Client: The target is a lysozyme, and the site mixes aromatic and aliphatic side chains with charged ones. How does a nanobody cover the greasy surface while giving the polar groups suitable partners?

The target sequence is: MTLDQITDYALRPAMALLPARMDTSEARCMLLAIGLQESRFVHRRQIGGPARGFWQFEKGTPASRGGVWGVFLHAASRDWLTALCRARGVAVDPDAIHAALEHDDVLAAGVARLLLWTDPKALPPVGETNAAWALYLRTWRPGKPKPDSWPTLYQQAVAAVRARADRSATHVAAMD

The starting nanobody is: EVQLVESGGGLVQAGGSLRLSCVASGITIDDLVLAWYRQPPGNERDWVATIWRDLKFYADSVKGRFTVSRDNAKNTLYLQMNSLEPEDTATYYCWDTDRDIWGQGTLVTVSS

Computed backbone of the complex, before any changes:
Amino acid sequence: MTLDQITDYALRPAMALLPARMDTSEARCMLLAIGLQESRFVHRRQIGGPARGFWQFEKGTPASRGGVWGVFLHAASRDWLTALCRARGVAVDPDAIHAALEHDDVLAAGVARLLLWTDPKALPPVGETNAAWALYLRTWRPGKPKPDSWPTLYQQAVAAVRARADRSATHVAAMD
Amino acid sequence: EVQLVESGGGLVQAGGSLRLSCVASGITIDDLVLAWYRQPPGNERDWVATIWRDLKFYADSVKGRFTVSRDNAKNTLYLQMNSLEPEDTATYYCWDTDRDIWGQGTLVTVSS
């Protein structure tokens, strides 16, 4: 899927199910970059492994508080995850949520947004490639980080978010 | 101040049952994420069960044998342990996951 399709079919519907303050250019940049890094927005199932959806979530455990379990139990995200699951018709249960990530891109985008929400630091400003990489590492905690691809993929995400913002601003001005 | 106090541990024969209690003070438990962990002798703490509202989750090793529950009126978390095995021998702790507060533990010894 293209970045515009991901934005229209996954990010915007997911953000509409979450508080408005969670939908920012910074958040959209992070979600697009991470999805590109994790799956290229091509595959929703890790071959031979446990990761599911475009953002490649593992289920995790209550002990590790990683993956779906981390978002499920964290004080900052657990009530919003419950509401998101109910809006998507998914049982409020880490096993059901993890399985649904393979087939529900709106749920997957919402879970990914909530994982970023659990981080105590403000999201990196748009264009801050190294701060964005650091946030990705501490939230997704990839077993095999691939830093060489990140600057290109992050810039693609930044360009997509900036292009949509410019179109919206130009469209609003033309309607005056 | 928030405190968690476990009780109900003891010596029991294999196949037996015990009910552990964890009484909370200084907080109400109604909406907390609460957990049971156990530490076998000479080993790390292992997750046993988690409860949040009416949702209950168990480690594979205890599913079907252990039940976590709570009584909001008594501000108490419970662990009902049935069909106990010698490998269940451990110090059992309750944990407030939100505040990262542990109880002091209660020892369960299961003899063969």

Consultant: That depends on shape as well as chemistry. Every structure and binding effect here comes from computational prediction, not measurement. Numbering runs sequentially along each chain, without an antibody scheme. Each trial is compared with the parent sequence, meaning the best design so far.

Client: The first trial puts tryptophan in place of Val33, a CDR1 residue resting against the target's Leu73 and Arg78. Summarise the consequence for binding.

Consultant: Reduced binding is predicted. No reliable bound arrangement emerges, so I can only infer that the indole is too bulky here.

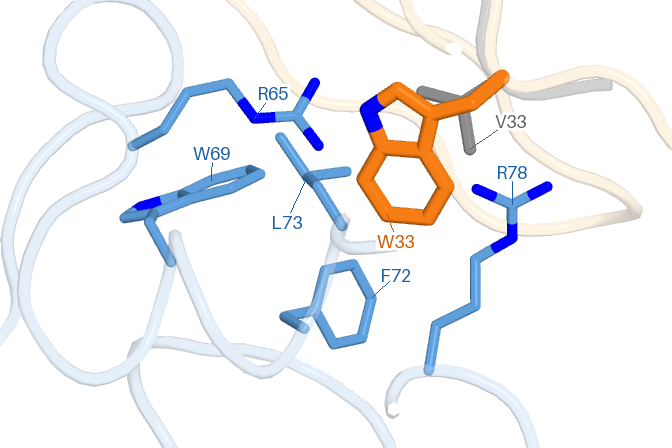
Tryptophan (orange) in place of Val33 (gray), laid onto the parent's pose, with target Arg65, Trp69, Phe72, Leu73 and Arg78 in blue. Dashes in these pictures mark polar contacts in a single prediction; the text counts only contacts that most of the models share.

Client: In CDR2, Trp52 lies against the target's Phe72 and Arg78. Does tyrosine in place of Trp52 gain or lose affinity?

Consultant: It loses predicted affinity, and the binder's placement becomes uncertain. The smaller ring may cover the phenylalanine and the arginine's long side chain less well.

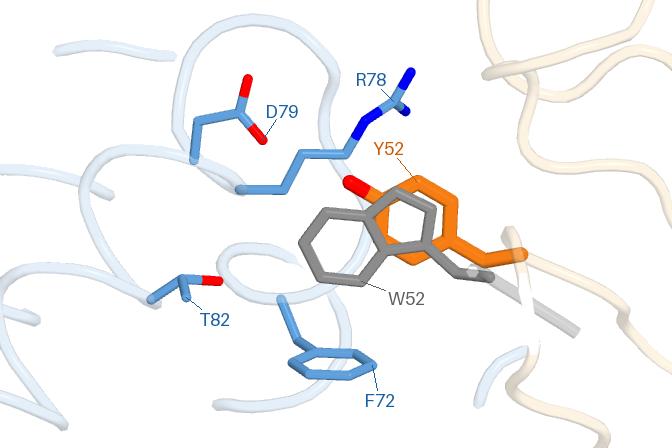
Tyrosine in place of Trp52, with target Phe72, Arg78, Asp79 and Thr82.

Client: Phe57 in CDR2 touches target Trp69, Phe72 and Pro94, while Asp98 in CDR3 forms a salt bridge with target Arg78. Would binding be better or worse with asparagine in place of both?

Consultant: Worse, the prediction suggests, with no dependable structure. A hydrophobic ring and a charge disappear together, so either loss could be responsible.

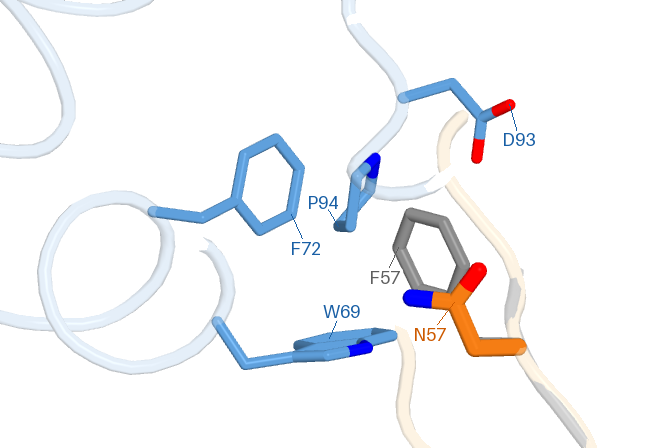
Asparagine in place of Phe57, laid onto the parent's pose, with target Trp69, Phe72, Asp93 and Pro94.

Client: What follows from methionine in place of Phe57 alone, at that same hydrophobic patch?

Consultant: Weaker predicted binding. The complex is too uncertain to show why, though a flexible, unbranched chain may be costly to hold in position.

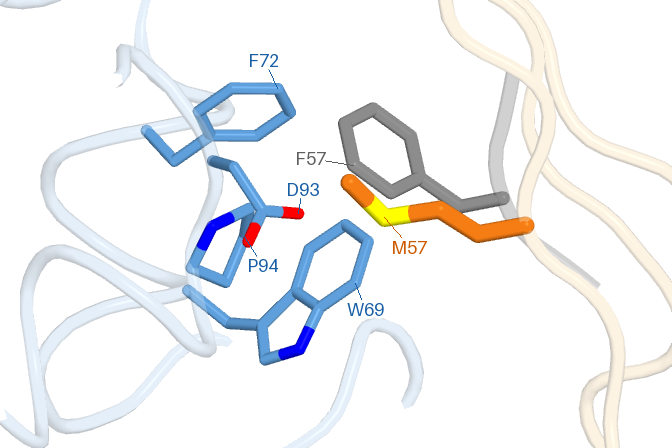
Methionine in place of Phe57, with target Trp69, Phe72, Asp93 and Pro94.

Client: Tell me whether leucine in place of Trp52, the residue against target Phe72 and Arg78, gains or loses affinity.

Consultant: It is expected to lose affinity, and no convincing complex forms. Taken with tyrosine, this suggests that the position needs the indole's broad face.

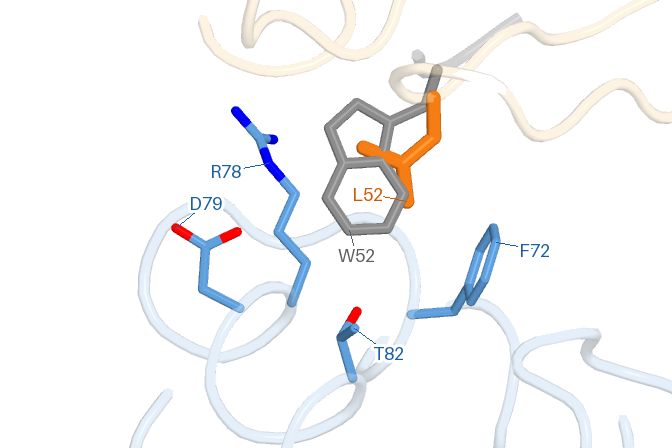
Leucine in place of Trp52, with target Phe72, Arg78, Asp79 and Thr82.

Client: Arg53 in CDR2 pairs with target Asp79, as the binder's Asp98 does with target Arg78. Is binding better or worse with leucine in place of Arg53 and asparagine in place of Asp98?

Consultant: Worse, as modelled, and the docking is unresolved. Removing the charges behind two salt bridges is a plausible cause, but their contributions cannot be separated.

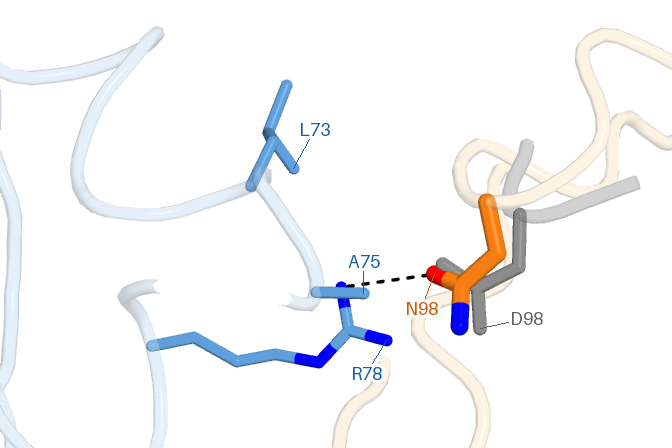
Asparagine in place of Asp98, with target Leu73, Ala75 and Arg78.

Client: Summarise the effect of valine in place of Phe57, whose ring meets target Trp69, Phe72 and Pro94.

Consultant: Essentially unaltered binding is predicted, so the starting design remains the parent sequence. Valine keeps target Trp69 and trades the other two for Pro62. The binder's Trp47, Leu55 and Thr97 gain packing against target Ala63, Trp69 and Arg65 respectively, which may offset the missing ring.

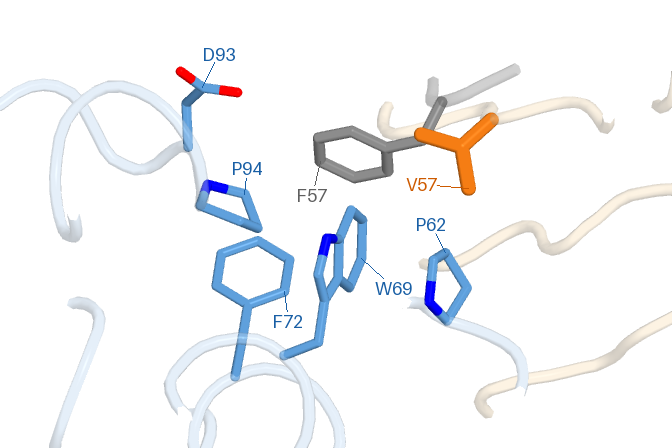
Valine in place of Phe57, with target Pro62, Trp69, Phe72, Asp93 and Pro94.

Client: Leu55 in CDR2 shares target Phe72 with the binder's Phe57. With isoleucine in place of Leu55 and leucine in place of Phe57, is affinity gained or lost?

Consultant: A large gain is predicted, and this becomes the parent sequence. Ile55 touches target Phe72 and Val92, while Leu57 keeps the ring's three partners and adds Asp93. Elsewhere, binder Tyr37 hydrogen-bonds to the target's Ala63 backbone, and binder Trp47 and Trp52 reach target Trp69 and Asp79 respectively. Binder Val33 loses target Leu73, and Thr97 loses a hydrogen bond to target Arg65. The branched pair probably seats CDR2 better, though this trial cannot credit either mutation alone.

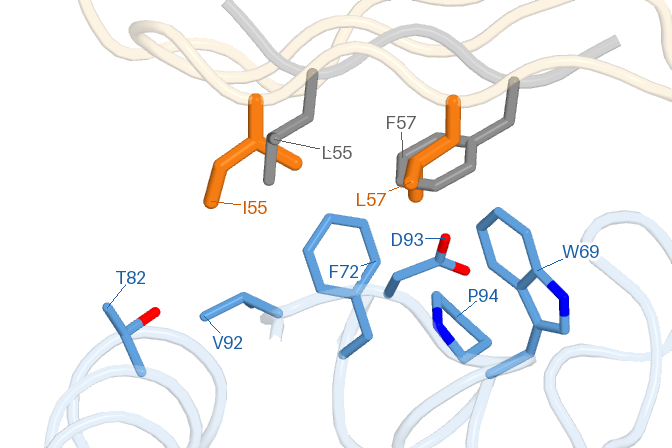
Isoleucine in place of Leu55 and leucine in place of Phe57, with target Trp69, Phe72, Val92, Asp93 and Pro94.

Client: Leu57 now meets target Trp69, Phe72, Asp93 and Pro94. Would binding be better or worse with phenylalanine back in place of Leu57?

Consultant: Far worse, by prediction, with no trustworthy placement. This isolates Leu57 as important when Ile55 is present, perhaps because it fits where a rigid ring cannot settle.

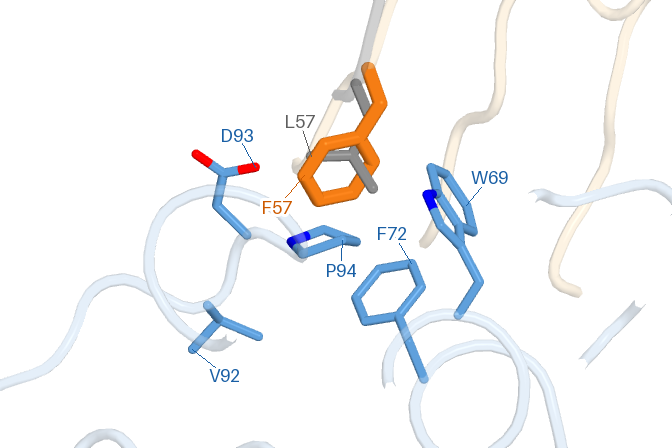
Phenylalanine in place of Leu57, with target Trp69, Phe72, Val92, Asp93 and Pro94.

Client: What is the consequence of alanine in place of Val33, which now leans only on target Arg78?

Consultant: Reduced binding is expected. Alanine still touches Arg78, so the contacts do not explain the drop. It may simply bury less surface.

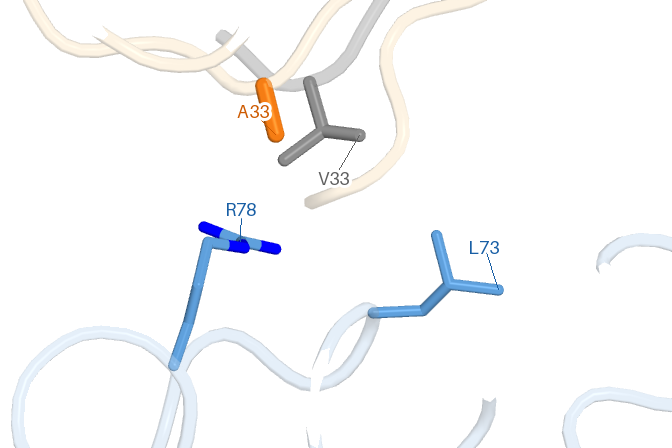
Alanine in place of Val33, with target Leu73 and Arg78.

Client: Does tyrosine in place of Val33, beside that same arginine, gain or lose affinity?

Consultant: It loses a great deal of predicted affinity, and the bound geometry is unclear. As with tryptophan, an aromatic ring probably exceeds the available room.

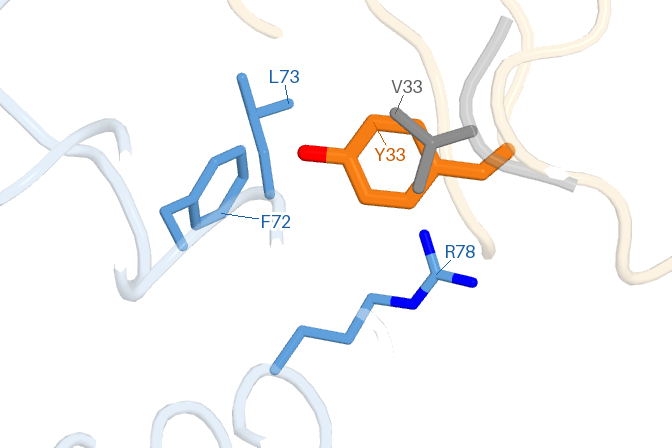
Tyrosine in place of Val33, with target Phe72, Leu73 and Arg78.

Client: Take aspartate in place of Ile55, which touches target Phe72 and Val92, with phenylalanine in place of Leu57 on the adjoining patch. Better or worse?

Consultant: Far worse in the prediction, without a credible complex. A charge against hydrophobic surface is usually costly, but Phe57 alone already causes a large loss, so the aspartate's share is unknown.

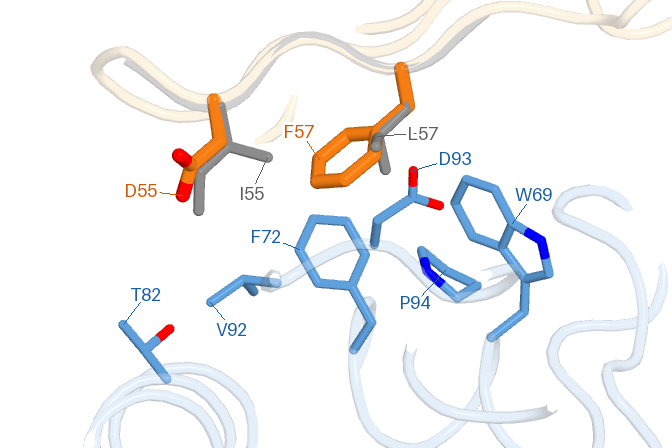
Aspartate in place of Ile55 and phenylalanine in place of Leu57, laid onto the parent's pose, with target Trp69, Phe72, Val92, Asp93 and Pro94.

Client: Thr97 in CDR3 makes a backbone hydrogen bond to target Arg65 and touches target Leu73. Summarise tryptophan in place of Thr97.

Consultant: Reduced binding is computed. Tryptophan lies against both residues, and binder Trp95 reaches target Ala63. However, binder Tyr37 loses its bond to Ala63 and Trp52 leaves target Phe72. The bulk seems to shift the interface, outweighing any relief as binder Asp60 separates from the like-charged target Asp95.

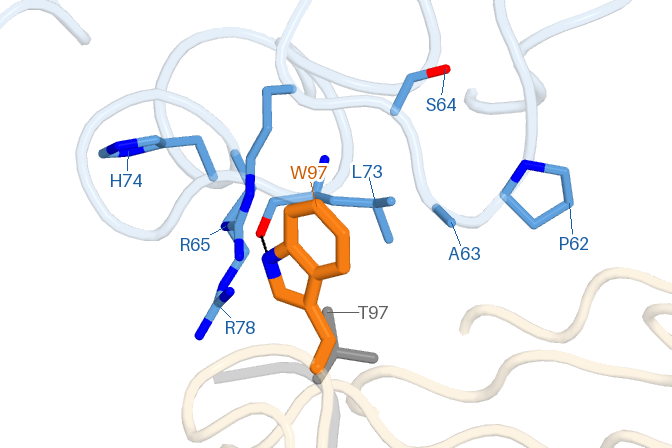
Tryptophan in place of Thr97, with target residues including Ala63, Arg65, Leu73 and Arg78.

Client: Does leucine in place of Val33, at the contact with target Arg78, gain or lose affinity?

Consultant: It gains predicted affinity and joins the parent sequence. Leu33 reaches target Phe72 and Leu73 as well as Arg78, and binder Asp54 forms a salt bridge with target Arg86. The binder gives up Tyr37's bond to target Ala63, along with Trp95's packing and Thr97's backbone bond to target Arg65. Leucine apparently fills space that valine leaves open, without an aromatic ring's bulk.

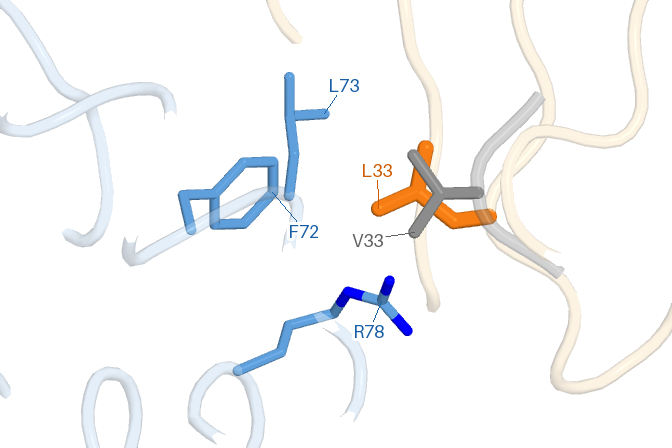
Leucine in place of Val33, with target Phe72, Leu73 and Arg78.

Client: Would binding be better or worse with histidine in place of Ile55, which spans target Phe72 and Val92?

Consultant: Far worse, as modelled. Histidine keeps Val92 but loses Phe72, and binder Asp54 loses its salt bridge, although binder Trp95 regains target Arg65. A flat, polar ring probably suits this greasy spot poorly.

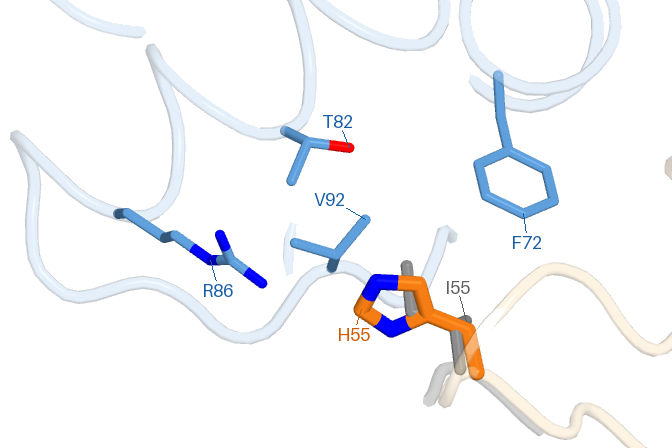
Histidine in place of Ile55, with target Phe72, Thr82, Arg86 and Val92.

Client: The binder's Thr97 now only grazes target Arg65 and Leu73. What is the consequence of asparagine in place of Thr97?

Consultant: Enhanced binding is predicted, and the mutation is carried forward. Asn97 hydrogen-bonds to Arg65 and to the backbone of Leu73. Its amide can both donate and accept, and likely reaches partners that threonine's shorter side chain misses.

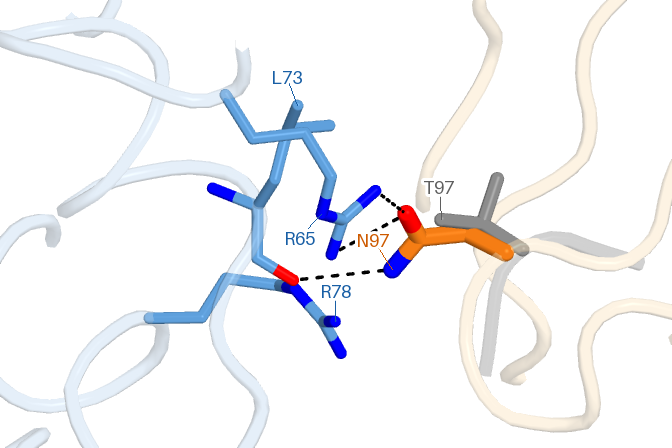
Asparagine in place of Thr97, with target Arg65, Leu73 and Arg78.

Client: Does tyrosine in place of Leu57, against target Trp69, Phe72, Asp93 and Pro94, gain or lose affinity?

Consultant: It loses heavily in predicted affinity. Tyrosine keeps all four contacts and even hydrogen-bonds to the target's Val92 backbone. Yet binder Trp52 leaves target Asp79, and binder Asp54 and Lys63 lose their salt bridges to target Arg86 and Asp95. Accommodating the ring seems to disturb the wider interface.

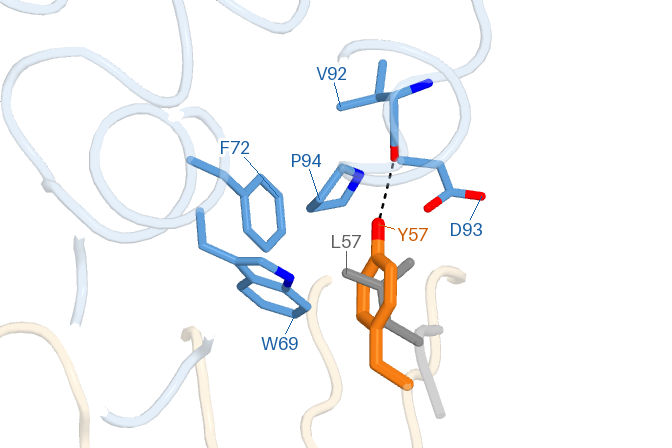
Tyrosine in place of Leu57, with target Trp69, Phe72, Val92, Asp93 and Pro94.

Client: Which design comes out best overall?

Consultant: The one carrying Leu33, Ile55, Leu57 and Asn97. It is predicted to bind far better than the start, with a confidently modelled interface.

Its sequence is: EVQLVESGGGLVQAGGSLRLSCVASGITIDDLLLAWYRQPPGNERDWVATIWRDIKLYADSVKGRFTVSRDNAKNTLYLQMNSLEPEDTATYYCWDNDRDIWGQGTLVTVSS

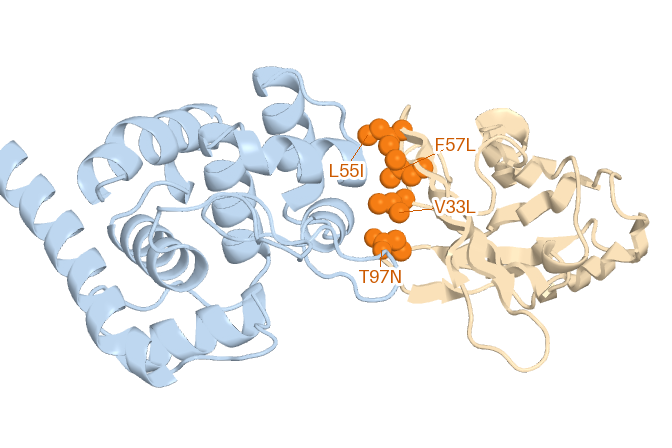
The final complex, with the target pale blue, the binder pale orange and the side chains that differ from the start as orange spheres.

Client: What does this target want from a binder?

Consultant: The predictions favor medium-sized, branched hydrophobic side chains around the target's Phe72: leucine at binder positions 33 and 57, and isoleucine at 55, though its advantage over leucine is not isolated. They favor a broad tryptophan at 52 and a small hydrogen-bonding amide at 97, while framework Trp47 covers target Pro62 and Trp69. Around that core, binder Arg53, Asp54, Lys63 and Asp98 pair with target Asp79, Arg86, Asp95 and Arg78 respectively, although no trial tests one bridge alone.

They disfavor aromatic rings or alanine at 33, tyrosine or leucine at 52, histidine at 55, methionine or aromatic rings at 57, and tryptophan at 97. The favored side chain fills its own space while leaving the surrounding packing and salt bridges largely intact.